This run sought a binder for the Mor transcription activator domain-containing protein, a bacterial protein.

Target sequence: MKDDENILDRLSENPSLKSIALLVGEASAKQLSVDFGGVPIYIPQNPGKQSPLSISVGLDNAQKIAQIYGGMEFTVPLKIGKREKIKQLNEIGKSASEIAREVGCSISHVHRVRAELVDERQIPLF
Starting binder, the first reference: SARSRRFERDIRYLQRLIRQAKREGDPERAKRLEKQLERFIKDAGNNPSAWEIFVKFIKAYRKRQ

Folding the sequences together gives this model.
Amino acid sequence: MKDDENILDRLSENPSLKSIALLVGEASAKQLSVDFGGVPIYIPQNPGKQSPLSISVGLDNAQKIAQIYGGMEFTVPLKIGKREKIKQLNEIGKSASEIAREVGCSISHVHRVRAELVDERQIPLF
Amino acid sequence: SARSRRFERDIRYLQRLIRQAKREGDPERAKRLEKQLERFIKDAGNNPSAWEIFVKFIKAYRKRQ
């Protein structure tokens, strides 16, 4: 059902990580998931430079998101945010034990995420 | 404006082609067309006047749903 939904329907619904990626790009959506995984994100109607949204994705991107989703909120699942953080730490060469400590997960979970990255090259954020 | 009407026609045309590809059981064509629509939206983000038109289009689209 959701996989058959067209892009415009997705953008017109409540904000999600996927719809935000469509508006401002996957890199910004990934940063948002790292910064706010598991926490509701309120989208101000007029975000300023010091808004948590603006600090995470940049003022320009925050304003673009707000023009469509201002006054709304959404939550990124904690699991998605942790997985993206594991990927970022892995890219800079951290060991599995270092990653597990920094993210707050098990070493075996880190190994599973790393194995997924090798098998699929890039695991879609959505 | 003429630019606003052209932008809206282009989006509706792409959406129609995507629906057609899905009805015909051609998911790879649908995927390619969806990437084209994504690029169209991203390009609008690099142009404030196009972005304004896109925002108005999405808000109107939302009300019709």

The structures, and every effect on binding described here, were computed by a structure prediction model scoring the interface; nothing was measured.

## K22R + E38D + R62Y

This mutant combined K22R in helix 1, E38D in helix 2 and R62Y in helix 3. Its predicted affinity fell sharply, and the reference stayed as it was. In the reference, K22 hydrogen-bonded to the backbone of target D4, E38 packed against I7 and L22, and R62 reached the backbone of S12 and I68. The model could not place the mutant reliably, so its new contacts are unknown. Tyrosine's lack of positive charge and shorter reach at 62 may have contributed, but the three mutations were not separated.

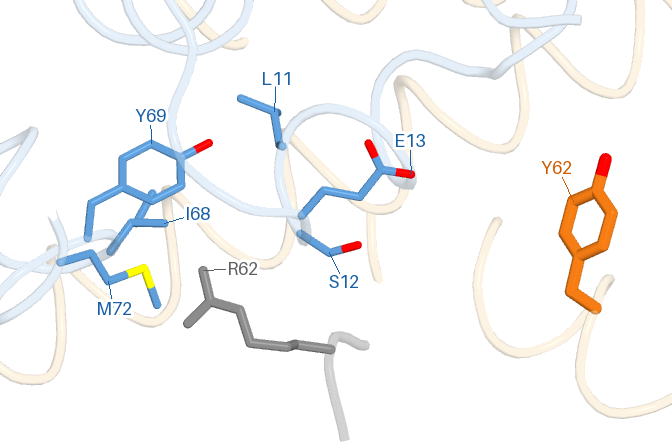
R62Y laid onto the earlier design's pose, with the old side chain gray, the new one orange and target residues L11, S12, E13, I68, Y69 and M72 blue. The close-ups each come from a single predicted structure, whose polar contacts are dashed; the description keeps to bonds found in a majority of the models.

## A2P + R32A + V55A

Here A2P in helix 1, R32A in helix 2 and V55A in helix 3 were made together. The mutant ranked far lower than the reference, which was kept. Only V55 had been touching the target, packing on Q67; A2 and R32 had no steady contact. Alanine would offer Q67 a smaller surface, but that seems too little to explain so large a drop. With no reliable pose for the mutant, the contacts leave the result unexplained.

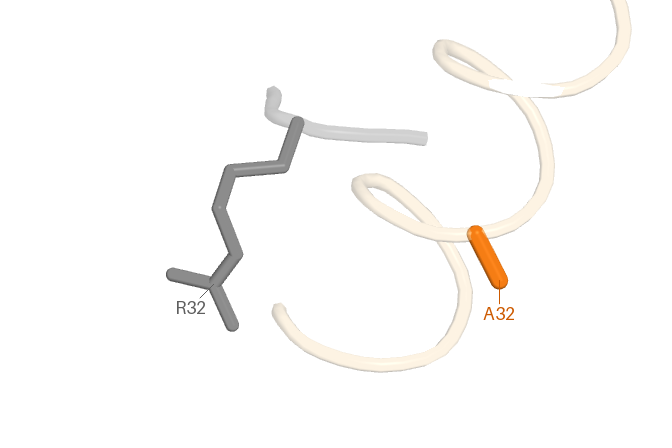
R32A laid onto the earlier design's pose, with no target residue close enough to be drawn.

## L37T + F57M + R62M

L37T in helix 2 was joined by F57M and R62M in helix 3. The mutant was expected to be a much weaker binder, so the reference did not change. L37 had packed on target I7, F57 on L8, and R62 had packed on S12 while hydrogen-bonding to the backbone of S12 and I68. Methionine cannot make the hydrogen bonds of an arginine side chain, which is a plausible part of the loss. Again the mutant had no dependable pose, and no single mutation can be blamed.

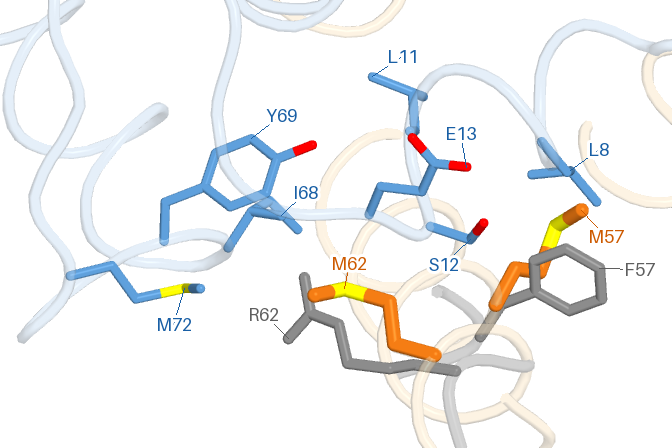
R62M and F57M, with target residues L8, L11, S12, E13, I68, Y69 and M72.

## A30L + E34S + A50E

A30L and E34S both sat in helix 2, and A50E in helix 3. Predicted affinity rose, and this mutant became the new reference, carrying all three mutations forward. The contacts say little about why. Neither A30 nor A50 had a steady target contact, and neither did L30 or E50. E34 had packed on target I7, whereas S34 only grazed it. The gain therefore belongs to the set of three, without a clear cause at the interface.

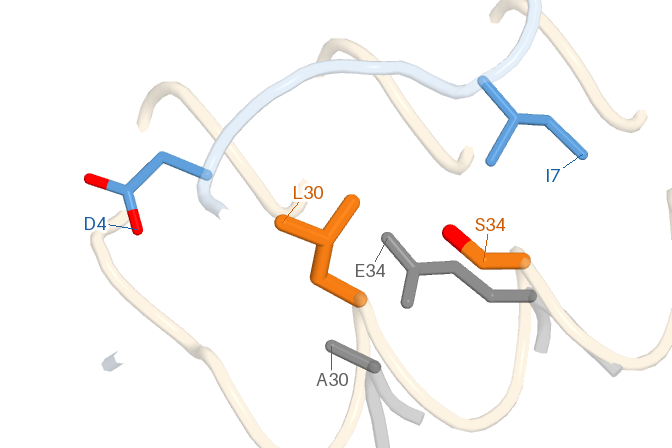
E34S and A30L, with target residues D4 and I7.

## P27K + G45V + W51Y

P27K and G45V in helix 2 were tested with W51Y in helix 3. The mutant ranked level with the reference, which was retained. Position 27 touched nothing before or after. V45 kept the backbone hydrogen bond to target K64 and added packing on L23. W51 had packed on L23 and K64 and hydrogen-bonded to Q67; Y51 packed on K64, Q67 and I68 and hydrogen-bonded to the backbone of K64. Tyrosine is also aromatic and polar at its tip, which probably let it replace much of what tryptophan did.

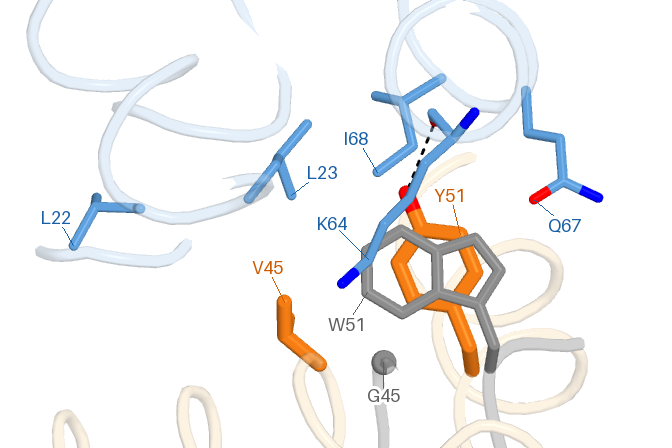
W51Y and G45V, with target residues L22, L23, K64, Q67 and I68.

## E38D + F54L + I58A

E38D in helix 2 came with F54L and I58A in helix 3. Predicted affinity dropped steeply, leaving the reference in place. D38 gained a salt bridge with target R10 and still packed on L22. F54, however, had packed on L11, L23 and I68, and L54 only brushed I68; A58 kept I68 but lost L11. The binder also shifted on the target, and K59 lost its hydrogen bond to the backbone of Q67. The likeliest reason is the loss of greasy side-chain volume in helix 3, though the mutations were not tested apart.

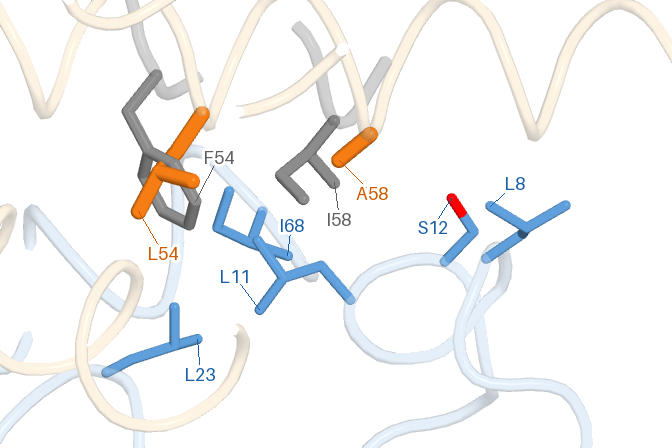
I58A and F54L, with target residues L8, L11, S12, L23 and I68.

## G45I + I58K + Y61W

This mutant carried G45I in helix 2 plus I58K and Y61W in helix 3. It ranked far below the reference, which stood. I45 held the backbone hydrogen bond to target K64 and packed on L23. K58 still packed on L11 and I68 and gained a hydrogen bond to the backbone of S12, while R62 lost its own bond there. Y61 had packed on L8, D9 and S12 and hydrogen-bonded to D9; W61 kept only L8. Losing tyrosine's polar link to acidic D9 probably hurt, alongside a charge placed among nonpolar residues at 58.

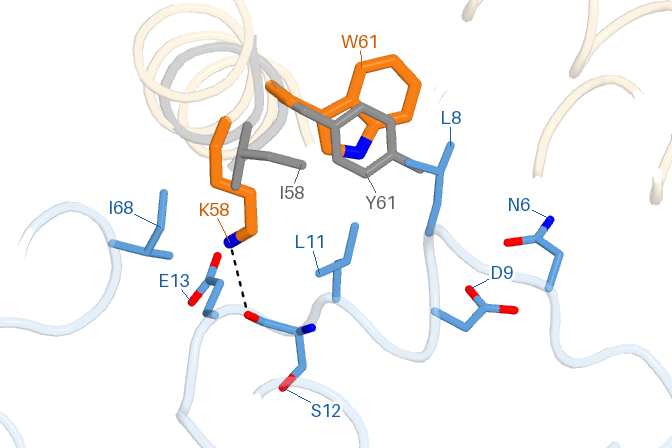
I58K and Y61W, with target residues N6, L8, D9, L11, S12, E13 and I68.

## E38I + G45Q + F54L

E38I and G45Q in helix 2 were combined with F54L in helix 3. The mutant was expected to be a stronger binder, and it became the reference with all three mutations. I38 packed on target I7 as well as L22, where E38 had packed on L22 alone. Q45 kept the backbone hydrogen bond to K64 and added one from its side chain to the backbone of L23. L54 lost F54's contacts with L11, L23 and I68, yet the set still came out ahead. A plausible reason is that uncharged isoleucine suits nonpolar I7 and L22 better than glutamate, but the gain is shared.

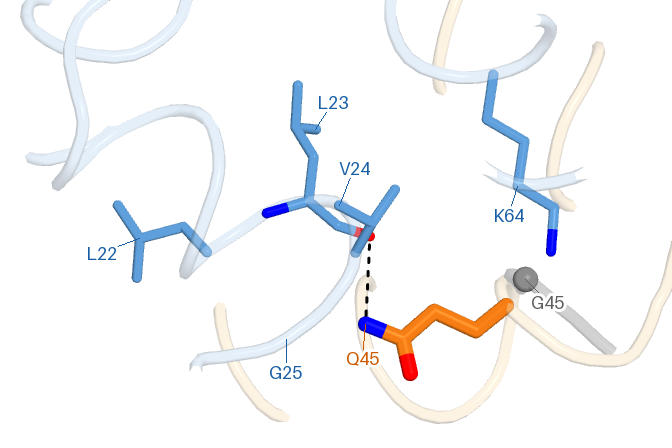
G45Q, with target residues L22, L23, V24, G25 and K64.

## Q45N + V55R + I58V

Q45N in helix 2 was paired with V55R and I58V in helix 3. Predicted affinity fell a long way, and the reference was unchanged. On paper the contacts looked good: N45 kept its bonds to target L23 and K64 and added more to K64, R55 packed on Q67 and I68 and hydrogen-bonded to the backbone of Q67, and V58 held L11, S12 and I68. The one listed loss was K59's hydrogen bond to the backbone of Q67. That alone hardly accounts for so large a fall, which remains largely unexplained.

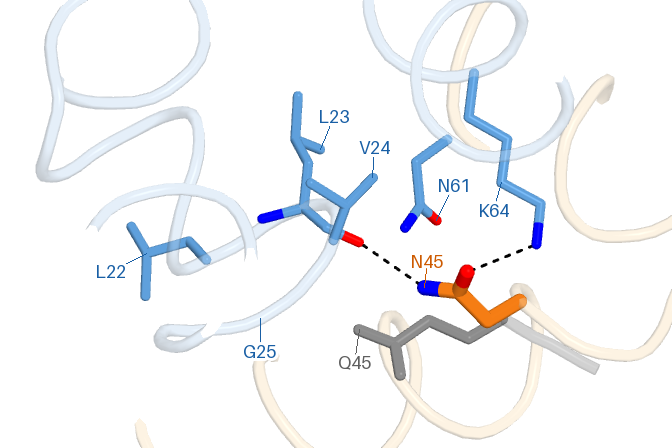
Q45N, with target residues L22, L23, V24, G25, N61 and K64.

## Q15V + S34N + W51M

The mutations were Q15V in helix 1, S34N in helix 2 and W51M in helix 3. This mutant ranked lower than the reference, so nothing was carried forward. V15 gained packing on target L8, and N34 reproduced S34's contacts with E5 and I7. W51 had packed on L23 and K64 and hydrogen-bonded to Q67, but M51 packed on K64 alone. Methionine is neither aromatic nor able to hydrogen-bond as tryptophan does, so position 51 is the likelier source of the loss, though not a proven one.

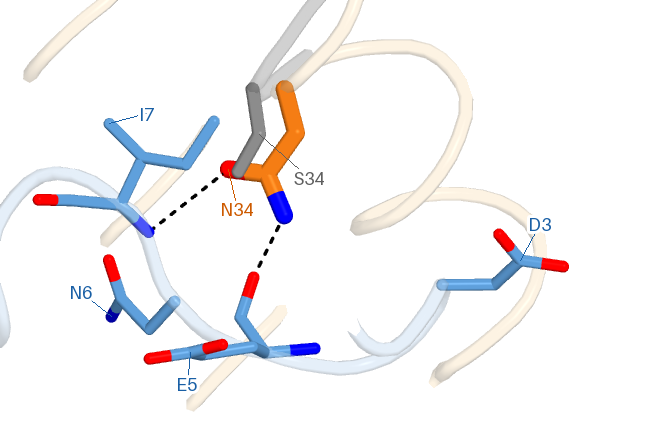
S34N, with target residues D3, E5, N6 and I7.

## P27V + L30V + K31E

All three mutations, P27V, L30V and K31E, lay in helix 2. The result was a plain fall in predicted affinity, and the reference held. P27 had no steady contact, nor did V27. L30 had packed on target N6 and K31 on E5; both contacts disappeared. S34 also lost its hydrogen bonds to the backbone of E5 and I7, and K22 its salt bridge with D9. Putting a negative charge at 31, near acidic E5, probably worked against binding, while the shorter valine at 30 may have added to the loss.

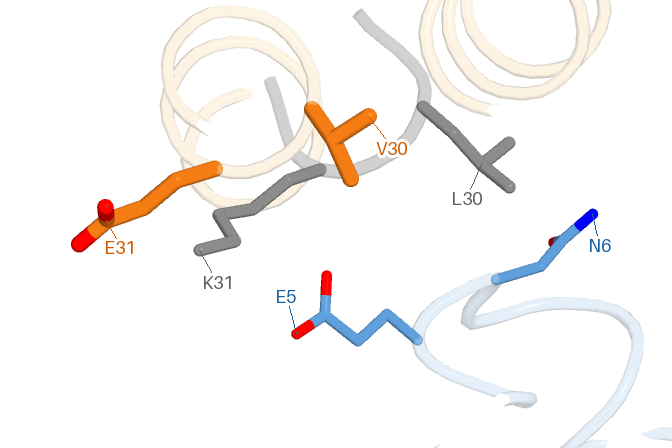
L30V and K31E, with target residues E5 and N6.

## L37F + I58F + R62Q

L37F in helix 2 was made with I58F and R62Q in helix 3. The mutant came out a far weaker predicted binder, and the reference remained. F37 packed on target I7 and L8 just as L37 had. F58 held L11 and gained L8 but lost S12 and I68. Q62 still packed on S12 and bonded to the backbone of I68, but no longer to that of S12. Phenylalanine's bulk at 58 may have fitted poorly, and uncharged glutamine did less than arginine; the two effects cannot be separated.

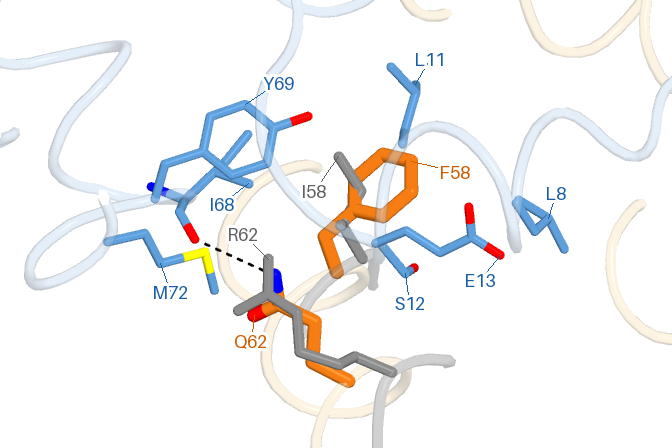
R62Q and I58F, with target residues L8, L11, S12, E13, I68, Y69 and M72.

## K22Y + I58V + Y61L

K22Y in helix 1 was combined with I58V and Y61L in helix 3. Predicted affinity fell heavily, and the reference was kept. K22 had formed a salt bridge with target D9, and Y22 touched nothing steadily, although R19 took up a salt bridge with D9 instead. V58 kept L11 and S12 but lost I68. L61 packed on L8 alone, without Y61's contacts to D9 and S12. Leucine has no polar group to offer D9, which probably contributed.

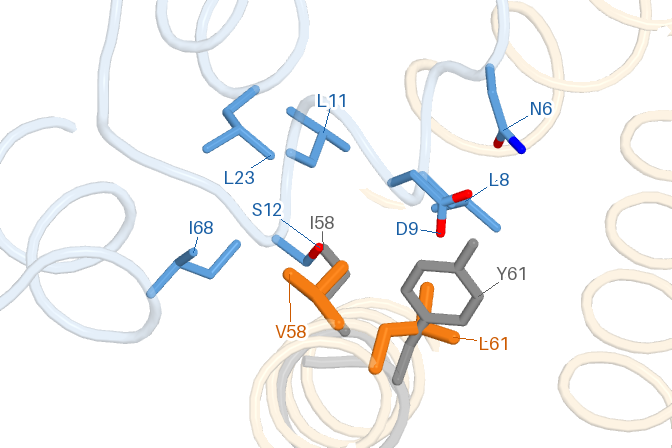
I58V and Y61L, with target residues N6, L8, D9, L11, S12, L23 and I68.

## I41H + Q45S + K59Q

I41H and Q45S in helix 2 were joined by K59Q in helix 3. The mutant ranked far lower, and the reference did not move. I41 had packed on target L23, Q45 had hydrogen-bonded to the backbone of L23 and, through its own backbone, to K64, and K59 had bonded to the backbone of Q67. No trustworthy pose emerged for the mutant, so the fate of these contacts is unknown. Polar histidine is probably a poorer match than isoleucine for nonpolar L23, but that is only one candidate among three.

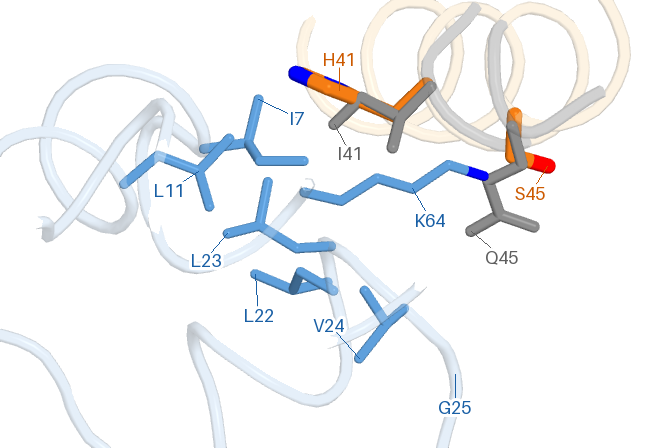
I41H and Q45S, with target residues I7, L11, L22, L23, V24, G25 and K64.

## I38A + I58V + Y61R

This mutant held I38A in helix 2 and I58V and Y61R in helix 3. It was predicted to bind far more weakly, so the reference survived. I38 had packed on target I7 and L22; A38 only skimmed I7. V58 kept all of I58's contacts. R61 packed on L8 and formed a salt bridge with D9 but lost S12, and K22's salt bridge with D9 vanished. Alanine's small size at 38 likely cost nonpolar packing, with the change at 61 a possible partner.

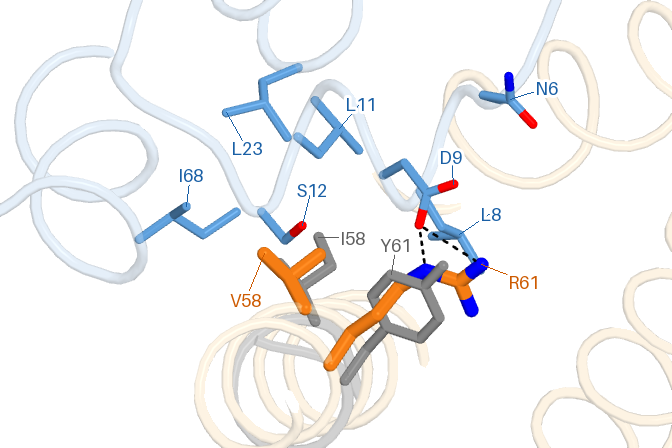
I58V and Y61R, with target residues N6, L8, D9, L11, S12, L23 and I68.

## K31R + L37F + I58V

K31R and L37F in helix 2 were tested with I58V in helix 3. Predicted affinity was essentially unchanged, and the reference was retained. R31 made only a fleeting contact with target E5, where K31 had packed. F37 kept I7 and L8. V58 held L11 and S12 but not I68, while I18 gained packing on L8. Each mutation preserved the character of the side chain, positive at 31 and nonpolar at 37 and 58, which probably explains the tolerance.

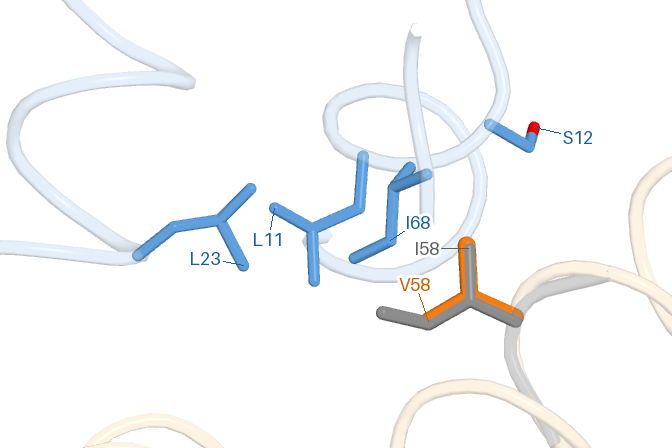
I58V, with target residues L11, S12, L23 and I68.

## K22E + I58V + K59D

K22E in helix 1 was made alongside I58V and K59D in helix 3. The mutant ranked below the reference, which was kept. E22 contacted target N6 but set a negative charge close to D9, where K22 had made a salt bridge. D59 made no steady contact, losing K59's hydrogen bond to the backbone of Q67. V58 kept L11 and I68, and I58V had already appeared in a mutant that matched the reference. The reversed charge at 22 is a reasonable suspect, together with the lost bond at 59.

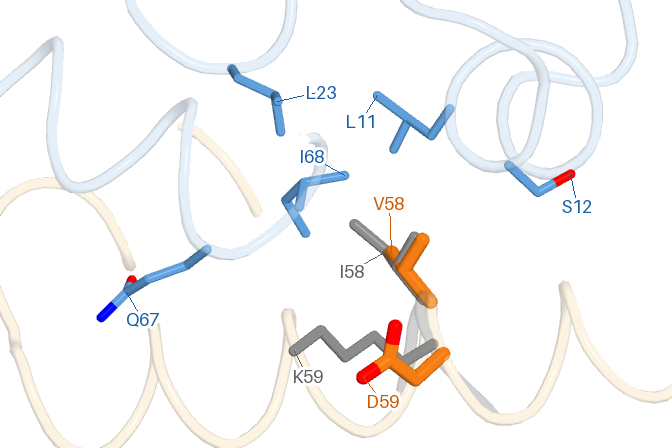
I58V and K59D, with target residues L11, S12, L23, Q67 and I68.

## L37K + F57Y + K59M

L37K in helix 2 was combined with F57Y and K59M in helix 3. Predicted affinity collapsed, and the reference stood. L37 had packed on target I7 and L8, K59 had hydrogen-bonded to the backbone of Q67, and F57 had no steady contact. The mutant's pose was too uncertain to read. A charged lysine facing nonpolar I7 and L8 is a likely problem, and methionine cannot supply K59's hydrogen bond, but their shares are unknown.

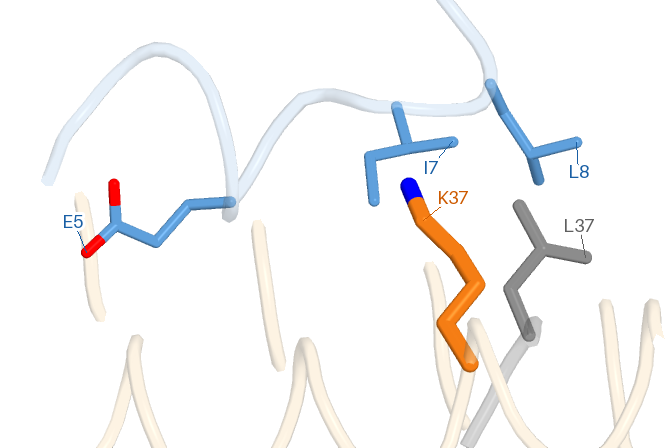
L37K, with target residues E5, I7 and L8.

## The final design

The best design was the E38I + G45Q + F54L mutant, which also carried A30L, E34S and A50E. It ranked far above the starting binder, with a confidently predicted interface.

Final sequence: SARSRRFERDIRYLQRLIRQAKREGDPERLKRLSKQLIRFIKDAQNNPSEWEILVKFIKAYRKRQ

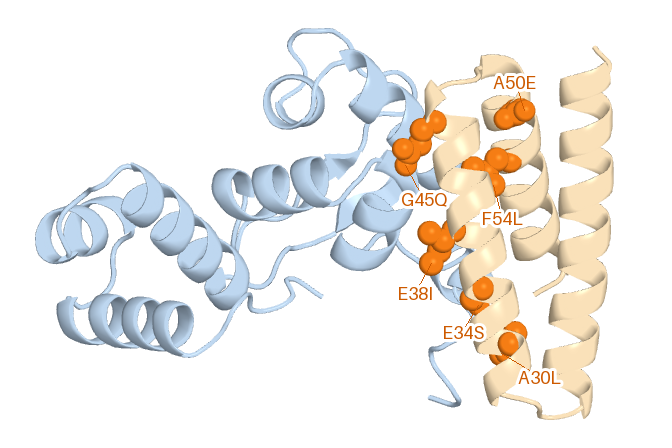
The whole final complex, with the target pale blue, the binder pale orange and the side chains that differ from the start shown as orange spheres.

## What this target wants from a binder

The predictions favor a nonpolar face on helix 2. Position 37 should be leucine or phenylalanine, against target I7 and L8; mutants with threonine or lysine there fared badly. Position 38 favors isoleucine over aspartate or alanine, and isoleucine at 41 suits L23. Position 45 did best as glutamine, though valine was tolerated in one combination.

On helix 3, position 58 wants a medium-sized nonpolar side chain, isoleucine or valine; mutants with alanine, lysine or phenylalanine all fell far. Position 51 seems to prefer an aromatic residue, tryptophan or tyrosine. Tyrosine at 61, touching D9 and S12, and arginine at 62, bonding to the backbone of S12 and I68, were never replaced without a large predicted loss, though always in combination. Lysine at 59 is best kept for its bond to Q67.

Near the target's acidic D4, E5 and D9, the predictions favor positive charge: lysine at 22, and lysine or arginine at 31. Negative charge at either position is best avoided, as are small or charged side chains facing the target's nonpolar patch. Because mutations were made in threes, most of these lessons are strong hints rather than isolated effects.